The target is a Rieske 2Fe-2S domain-containing protein.

Target sequence: MPDFIRICSQSELPASGTVAEFTANGRALCVANLNGAISVLNGVCPHEEGPLGEGTIENGCVVCPWHGYGFDLRTGQAPDDPSMKVEVFESKLEDGELRAKL

Starting binder: GLSAAEKRAINRRYIDPLDRAAKEGDRAEFDRLEREFLDFLARSNLSAIRKQIGRNAIERGRRRLQ

Computed backbone of the complex, before any changes:
């Protein structure tokens, strides 16, 4: 079973309503904060590999900064295209750290 | 907010051709598309988020052309 891996300290979390990019185990990740709910997603947009961690949050989705496609922060599904999704990793805040099962 | 169809229409009309012109090194076509797209963005009621996505496409293409 995959272990929880450290992503960042709690002090490095993006502000509510925003996303940020982090790297763990060589993988680009998108960390989102929506009203205190933290999500950890794969950071690479499946459309044309845009950097989701440089995007924005709109209507409960991270929006890729390249072509504007969104991905639901809970499920990773793109509401605009059922064939597109991004992986959402199980995550937790523990002992002042964000950790995720990558 | 924009519908899925509206997002695709903007991508087909402006963003995809900008990406294509940049990939092909066609500076004249890129410049023409950039002027048209900036004019469209300035006249539109798109949100700040959506206008920035448009500007991102222009910036991305400019870096590729360098």
């Amino acid at each position: 079973m995959p272990d929880f891996i450290r992503i960042c300290s709690q002090s490095e979390l993006p502000a509510s309503g925003t996303v940020a990019e982090f790297t763990a185990n060589g993988r680009a990740l998108c960390v989102a904060n929506l009203n205190g709910a933290i999500s950890v997603l794969n950071g690479v947009c499946p459309h044309e590999e845009g950097p989701l961690g440089e995007g924005t949050i709109e209507n409960g989705c991270v929006v890729c900064p390249w072509h504007g496609y969104g991905f639901d922060l809970r499920t990773g599904q793109a509401p605009d295209d059922p064939s597109m999704k991004v992986e959402v990793f199980e995550s937790k805040l523990e002992d002042g750290e964000l950790r995720a099962k990558l | 907010g924009l519908s899925a169809a509206e997002k695709r229409a903007i991508n087909r009309r402006y963003i995809d051709p900008l990406d294509r012109a940049a990939k092909e090194g066609d500076r004249a076509e890129f410049d023409r598309l950039e002027r048209e797209f900036l004019d469209f963005l300035a006249r539109s009621n798109l949100s700040a988020i959506r206008k920035q996505i448009g500007r991102n496409a222009i910036e991305r293409g400019r870096r590729r052309l360098q």

Every structure and every effect on binding described here was predicted by computer, not measured.

The first trial changed the binder's asparagine 11 to glutamine and tyrosine 14 to phenylalanine, both in its first helix. Predicted affinity fell sharply. Asn11 had rested against the target's His67 and hydrogen-bonded to that residue's backbone and to Tyr69, while Tyr14 had made no lasting contact. The longer glutamine may have overshot those partners, but the variant could not be placed reliably on the target, and neither edit was tested alone.

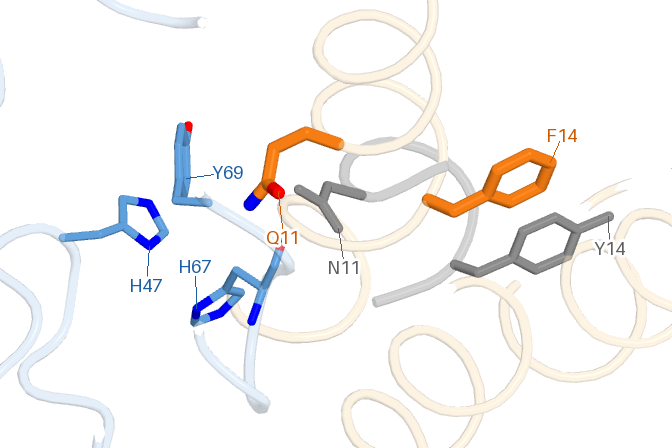
Asparagine 11 to glutamine and tyrosine 14 to phenylalanine near the target's His47, His67 and Tyr69, with old side chains gray, new ones orange and target residues blue. The close-ups each come from a single predicted structure, whose polar contacts are dashed; some don't hold up in repeat predictions, and the text doesn't count them.

Next came aspartate 19 to glutamate in the first helix, with arginine 50 to tyrosine in the third. Together they produced a loss in modelled binding. Asp19 had hydrogen-bonded to the target's His67, close to the like-charged Glu48. Arg50 had formed a salt bridge with the target's Glu58 and lain against Gly68, bonding to its backbone. Tyrosine cannot make that salt bridge, but the variant's position was too uncertain to blame either edit.

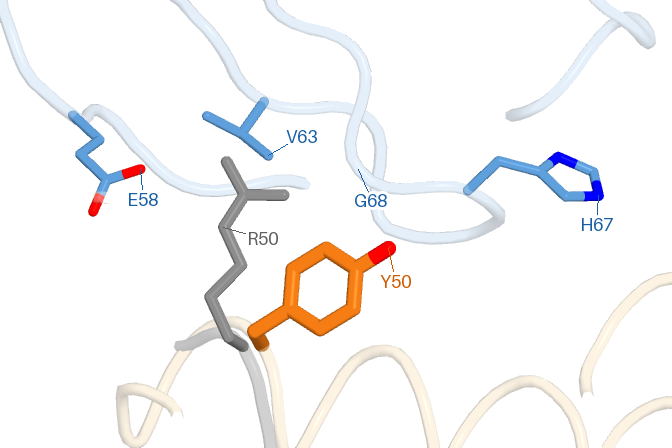
Arginine 50 to tyrosine, with the target's Glu58, Val63, His67 and Gly68.

With alanine 4 to arginine and arginine 50 to glutamine, the binder was expected to grip more loosely. Arg4, in the first helix, kept alanine's contact with the target's Asp80 and added a hydrogen bond to its backbone. Gln50, however, found no stable partner, and the binder's Asn11 lost its hydrogen bonds to His67 and Tyr69. Those losses probably outweighed the gain.

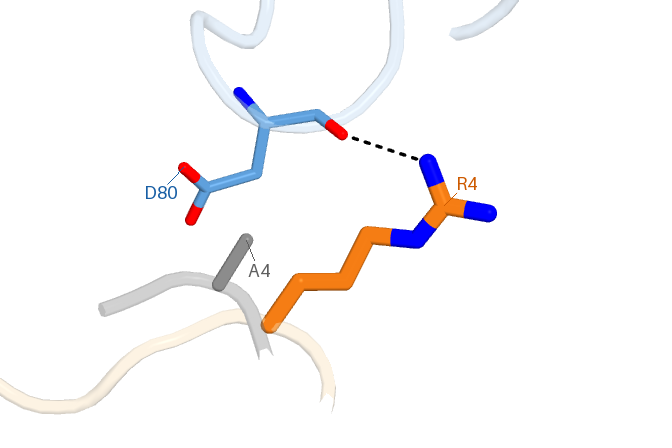
Alanine 4 to arginine, beside the target's Asp80.

Arginine 50 to lysine, on its own, greatly weakened predicted affinity, and no dependable complex emerged. Lysine keeps the positive charge but lacks arginine's flat, hydrogen-bonding tip. Charge alone was evidently not enough, perhaps because the position also needed a broad surface to lay against the target's Gly68.

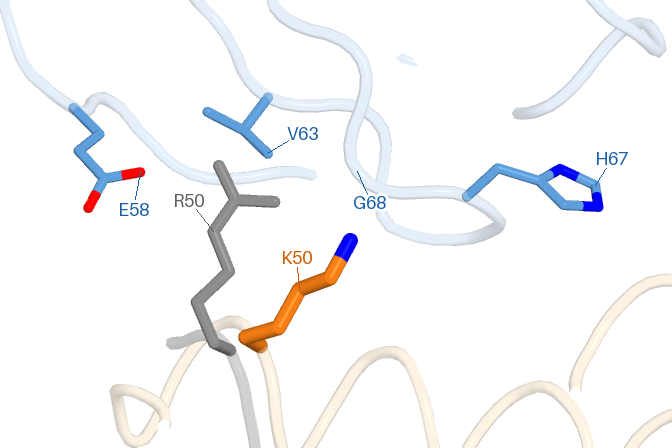
Arginine 50 to lysine, with the target's Glu58, Val63, His67 and Gly68.

Proline 17 to aspartate, paired with arginine 50 to tyrosine, produced a gain in computed binding, and this became the working design. Tyr50 gave up the salt bridge and packed against the target's Val63 and Gly68, where the absence of a glycine side chain leaves room for a ring. Position 17 stayed out of contact, though removing a proline may have regularized the first helix.

That helix's contacts did change: the binder's Ala4 and Lys7 let go of Asp80, Arg8 formed a salt bridge with it, and Arg12 settled against His67 and Tyr69. Since the same tyrosine had been part of a losing pair earlier, the credit could not go to it alone.

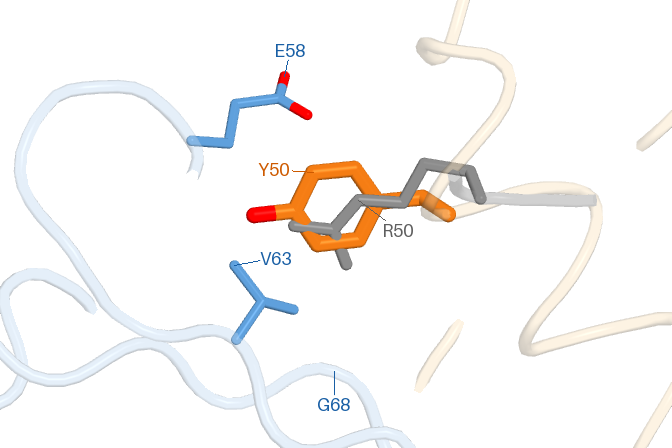
Arginine 50 to tyrosine, with the target's Glu58, Val63 and Gly68.

After isoleucine 53 to valine, in the third helix, the modelled grip was about as tight as before. Valine touched the same target residues, Pro65, His67 and Gly68, and the binder's Ile49 picked up a contact with Val63. A slightly smaller branched, nonpolar side chain apparently served equally well. The working design kept isoleucine.

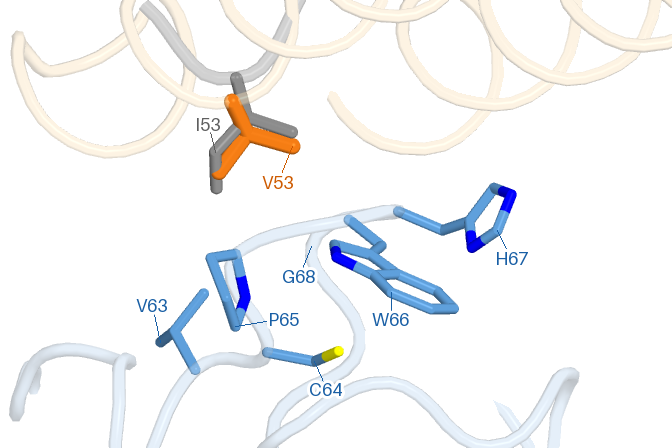
Isoleucine 53 to valine, against the target's Val63 and its Pro65 to Gly68 stretch.

Arginine 12 to tyrosine left predicted affinity essentially as it was. Arg12 had packed on the target's His67, Tyr69 and Asp80, with a hydrogen bond to the Gly68 backbone and a salt bridge to Asp80. Tyrosine kept the packing and the backbone bond, also leaned on Gly68, and replaced the salt bridge with a hydrogen bond. Reach and hydrogen bonding seemed to matter more here than charge. Arginine stayed.

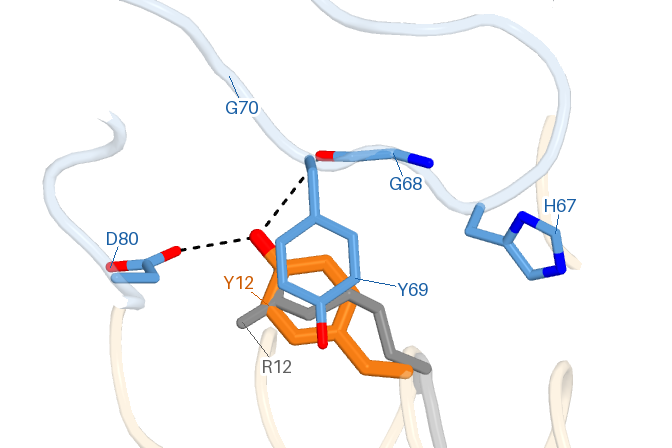
Arginine 12 to tyrosine, with the target's His67, Gly68, Tyr69 and Asp80.

Introduced into the working design, isoleucine 49 to histidine caused a large loss in computed binding. Ile49, in the third helix, had rested on the target's Glu58. Histidine instead packed against and hydrogen-bonded to Thr56, while the binder's Tyr50 came into contact with Glu58. The ring may have fitted poorly beside this strand, though the contacts did not explain so steep a drop.

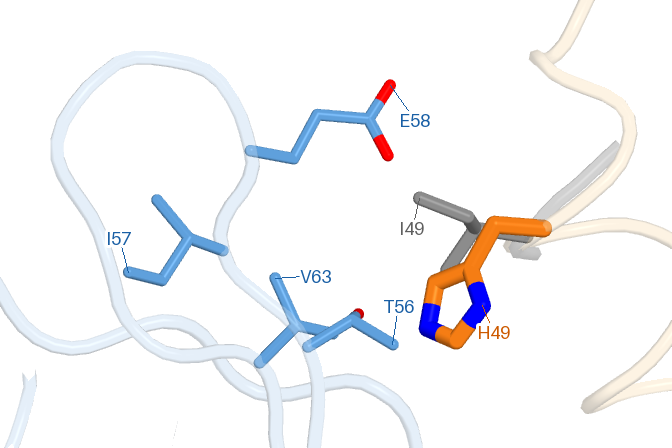
Isoleucine 49 to histidine, near the target's Thr56, Glu58 and Val63.

Once tyrosine 50 was changed to threonine, the binder was predicted to hold on far more loosely, and it had no trustworthy placement. Threonine was probably too short to cover the target's Val63 and Gly68 as the ring had. Like the lysine result, this suggested a need for a long side chain with a flat end.

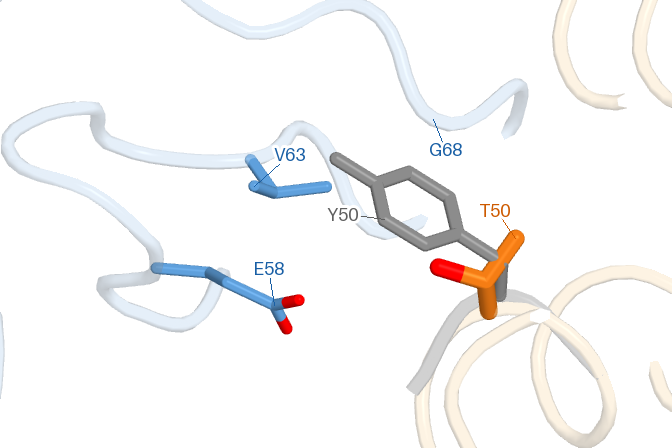
Tyrosine 50 to threonine, laid onto the earlier design's pose beside the target's Glu58, Val63 and Gly68.

Arginine 60 to phenylalanine made little difference to predicted affinity. Arg60, late in the third helix, had hydrogen-bonded to the backbone of the target's Trp66, whereas phenylalanine made no regular contact. The binder's Asp19 also lost its bond to His67, and Ile53 drew away from Gly68. These contacts appeared dispensable in this variant, but with nothing gained, arginine remained.

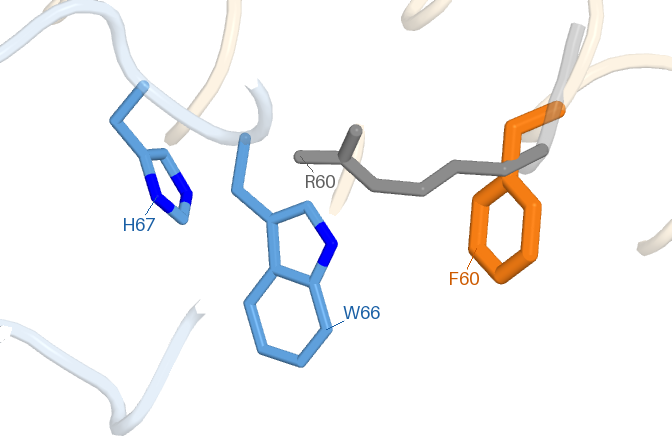
Arginine 60 to phenylalanine, near the target's Trp66 and His67.

Isoleucine 53 to phenylalanine brought a steep loss in modelled binding and left the complex unresolved. Isoleucine had nestled against the target's Pro65, His67 and Gly68. A rigid aromatic ring was likely too bulky for a spot that valine had filled adequately.

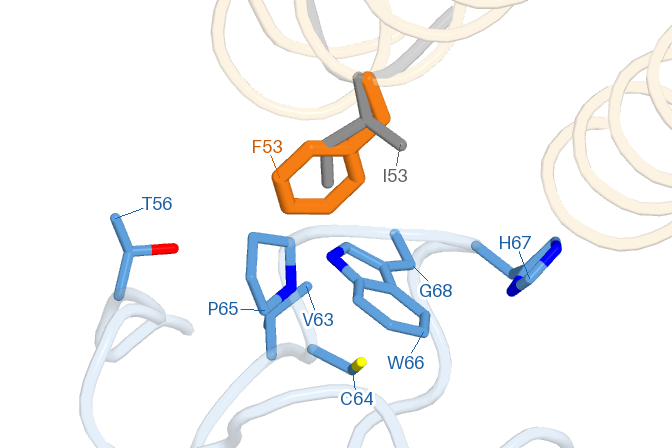
Isoleucine 53 to phenylalanine, laid onto the earlier design's pose by the target's Val63 and Pro65 to Gly68.

With isoleucine 49 to threonine, the expected grip tightened, and the edit joined the working design. Where isoleucine had only pressed against the target's Glu58, threonine hydrogen-bonded to it. A hydroxyl is a natural partner for a carboxylate, and threonine supplied one while keeping a compact, branched shape.

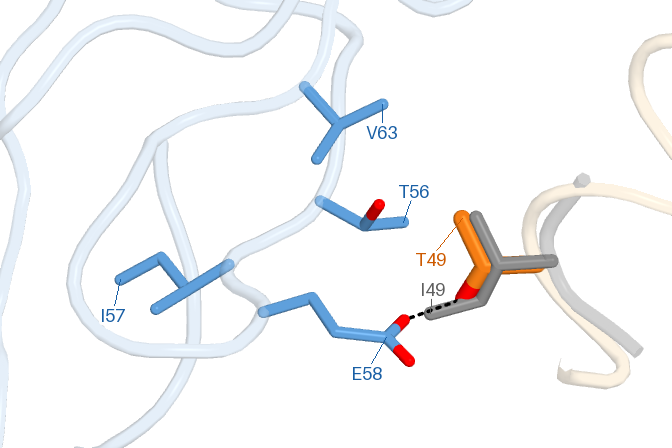
Isoleucine 49 to threonine, near the target's Thr56, Glu58 and Val63.

Isoleucine 53 to threonine sharply weakened predicted affinity, with no convincing bound arrangement. Threonine is nearly the same shape as the tolerated valine, so polarity was the likely problem. Its hydroxyl may have been buried without a partner against the target's Pro65, His67 and Gly68.

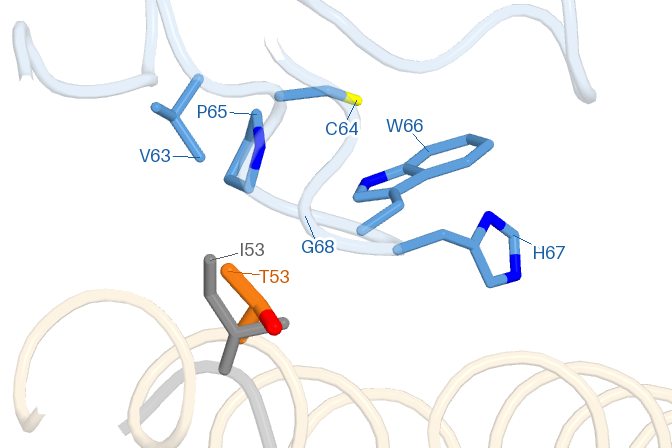
Isoleucine 53 to threonine, against the target's Val63 and Pro65 to Gly68.

Threonine 49 to serine produced a loss in computed binding. Serine still hydrogen-bonded to the target's Glu58, and the binder's Tyr50 gained a contact with that residue too. The hydroxyl was therefore probably only part of threonine's value. Its methyl group may have filled space or held the hydroxyl in position.

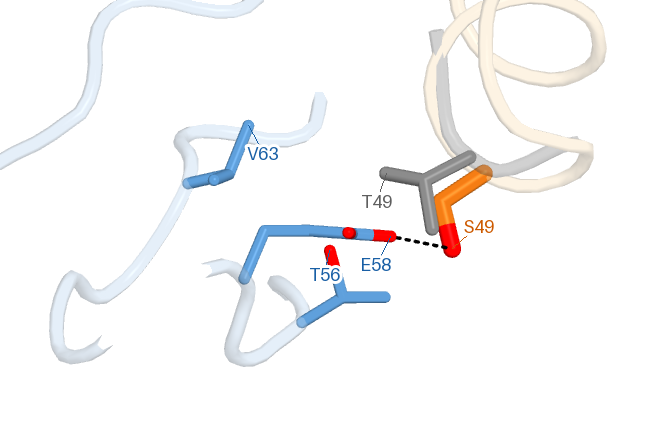
Threonine 49 to serine, near the target's Thr56, Glu58 and Val63.

After isoleucine 53 to methionine, the modelled grip was much looser. Methionine still touched the target's Pro65 and Gly68 but no longer His67. Hydrogen bonds shifted around it: the binder's Arg12 and Asp16 gained bonds to His67, and Tyr50 to Gly68, while Asp19 lost His67 and Arg60 lost Trp66. A nonpolar side chain was apparently insufficient here without a compact, branched shape.

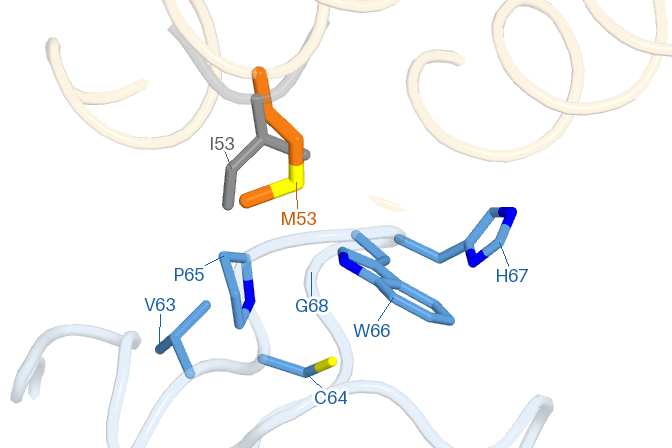
Isoleucine 53 to methionine, against the target's Val63 and Pro65 to Gly68.

Aspartate 19 to glutamate, this time alone, greatly improved predicted affinity and was kept. Glu19 preserved the hydrogen bond to the target's His67 and also packed against it, while the binder's Arg12 traded its packing on His67 for a backbone hydrogen bond. The extra methylene plausibly allowed a better fit, despite the negative Glu48 nearby. This edit had been in a losing pair while Pro17 and Ile49 were present, so its value probably depended on the surrounding sequence.

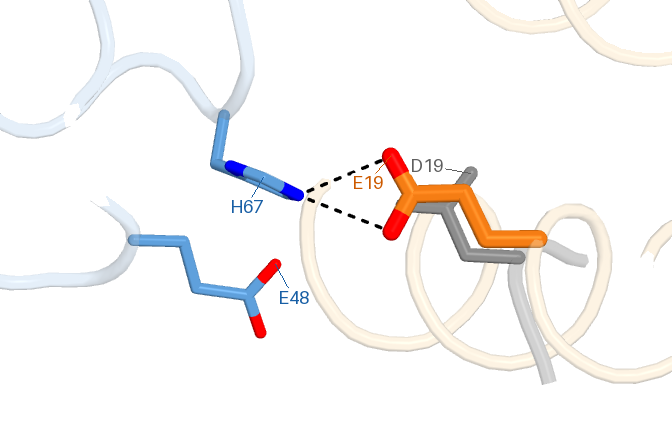
Aspartate 19 to glutamate, with the target's Glu48 and His67.

That was the best design overall, carrying proline 17 to aspartate, aspartate 19 to glutamate, isoleucine 49 to threonine and arginine 50 to tyrosine. Its interface was modelled with confidence, and it was predicted to bind far better than the starting design.

Final binder: GLSAAEKRAINRRYIDDLERAAKEGDRAEFDRLEREFLDFLARSNLSATYKQIGRNAIERGRRRLQ

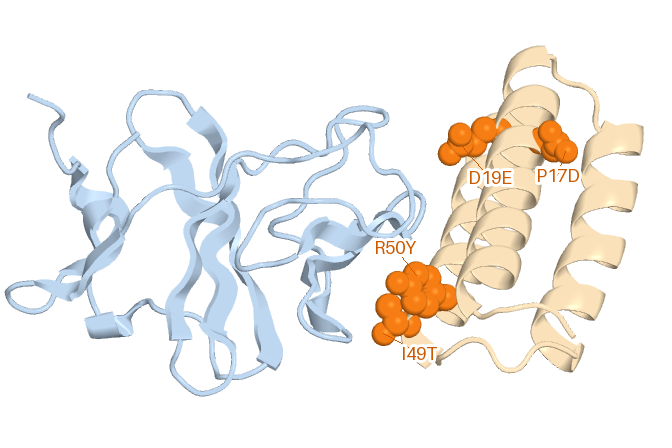
The whole final complex, with the target pale blue, the binder pale orange and side chains that differ from the start as orange spheres.

The predictions favor a binder that closes on the target's Pro65 to Tyr69 stretch with its first and third helices. On the first, Arg8 and Arg12 pair with Asp80, and Arg12 also bonds to the His67 and Gly68 backbone, though tyrosine can stand in at 12. Ile15 and a glutamate at 19 lie against His67, and position 17 does well as aspartate, at least alongside Tyr50.

On the third helix, the predictions favor threonine at 49, bonding to Glu58 together with Ser47 from the preceding loop. Position 50 suits a large, flat side chain such as tyrosine over Val63 and Gly68, and position 53 a branched, nonpolar isoleucine or valine. Arg60 appears replaceable. The choices to avoid are histidine or serine at 49, lysine or threonine at 50, and aromatic, polar or long flexible side chains at 53.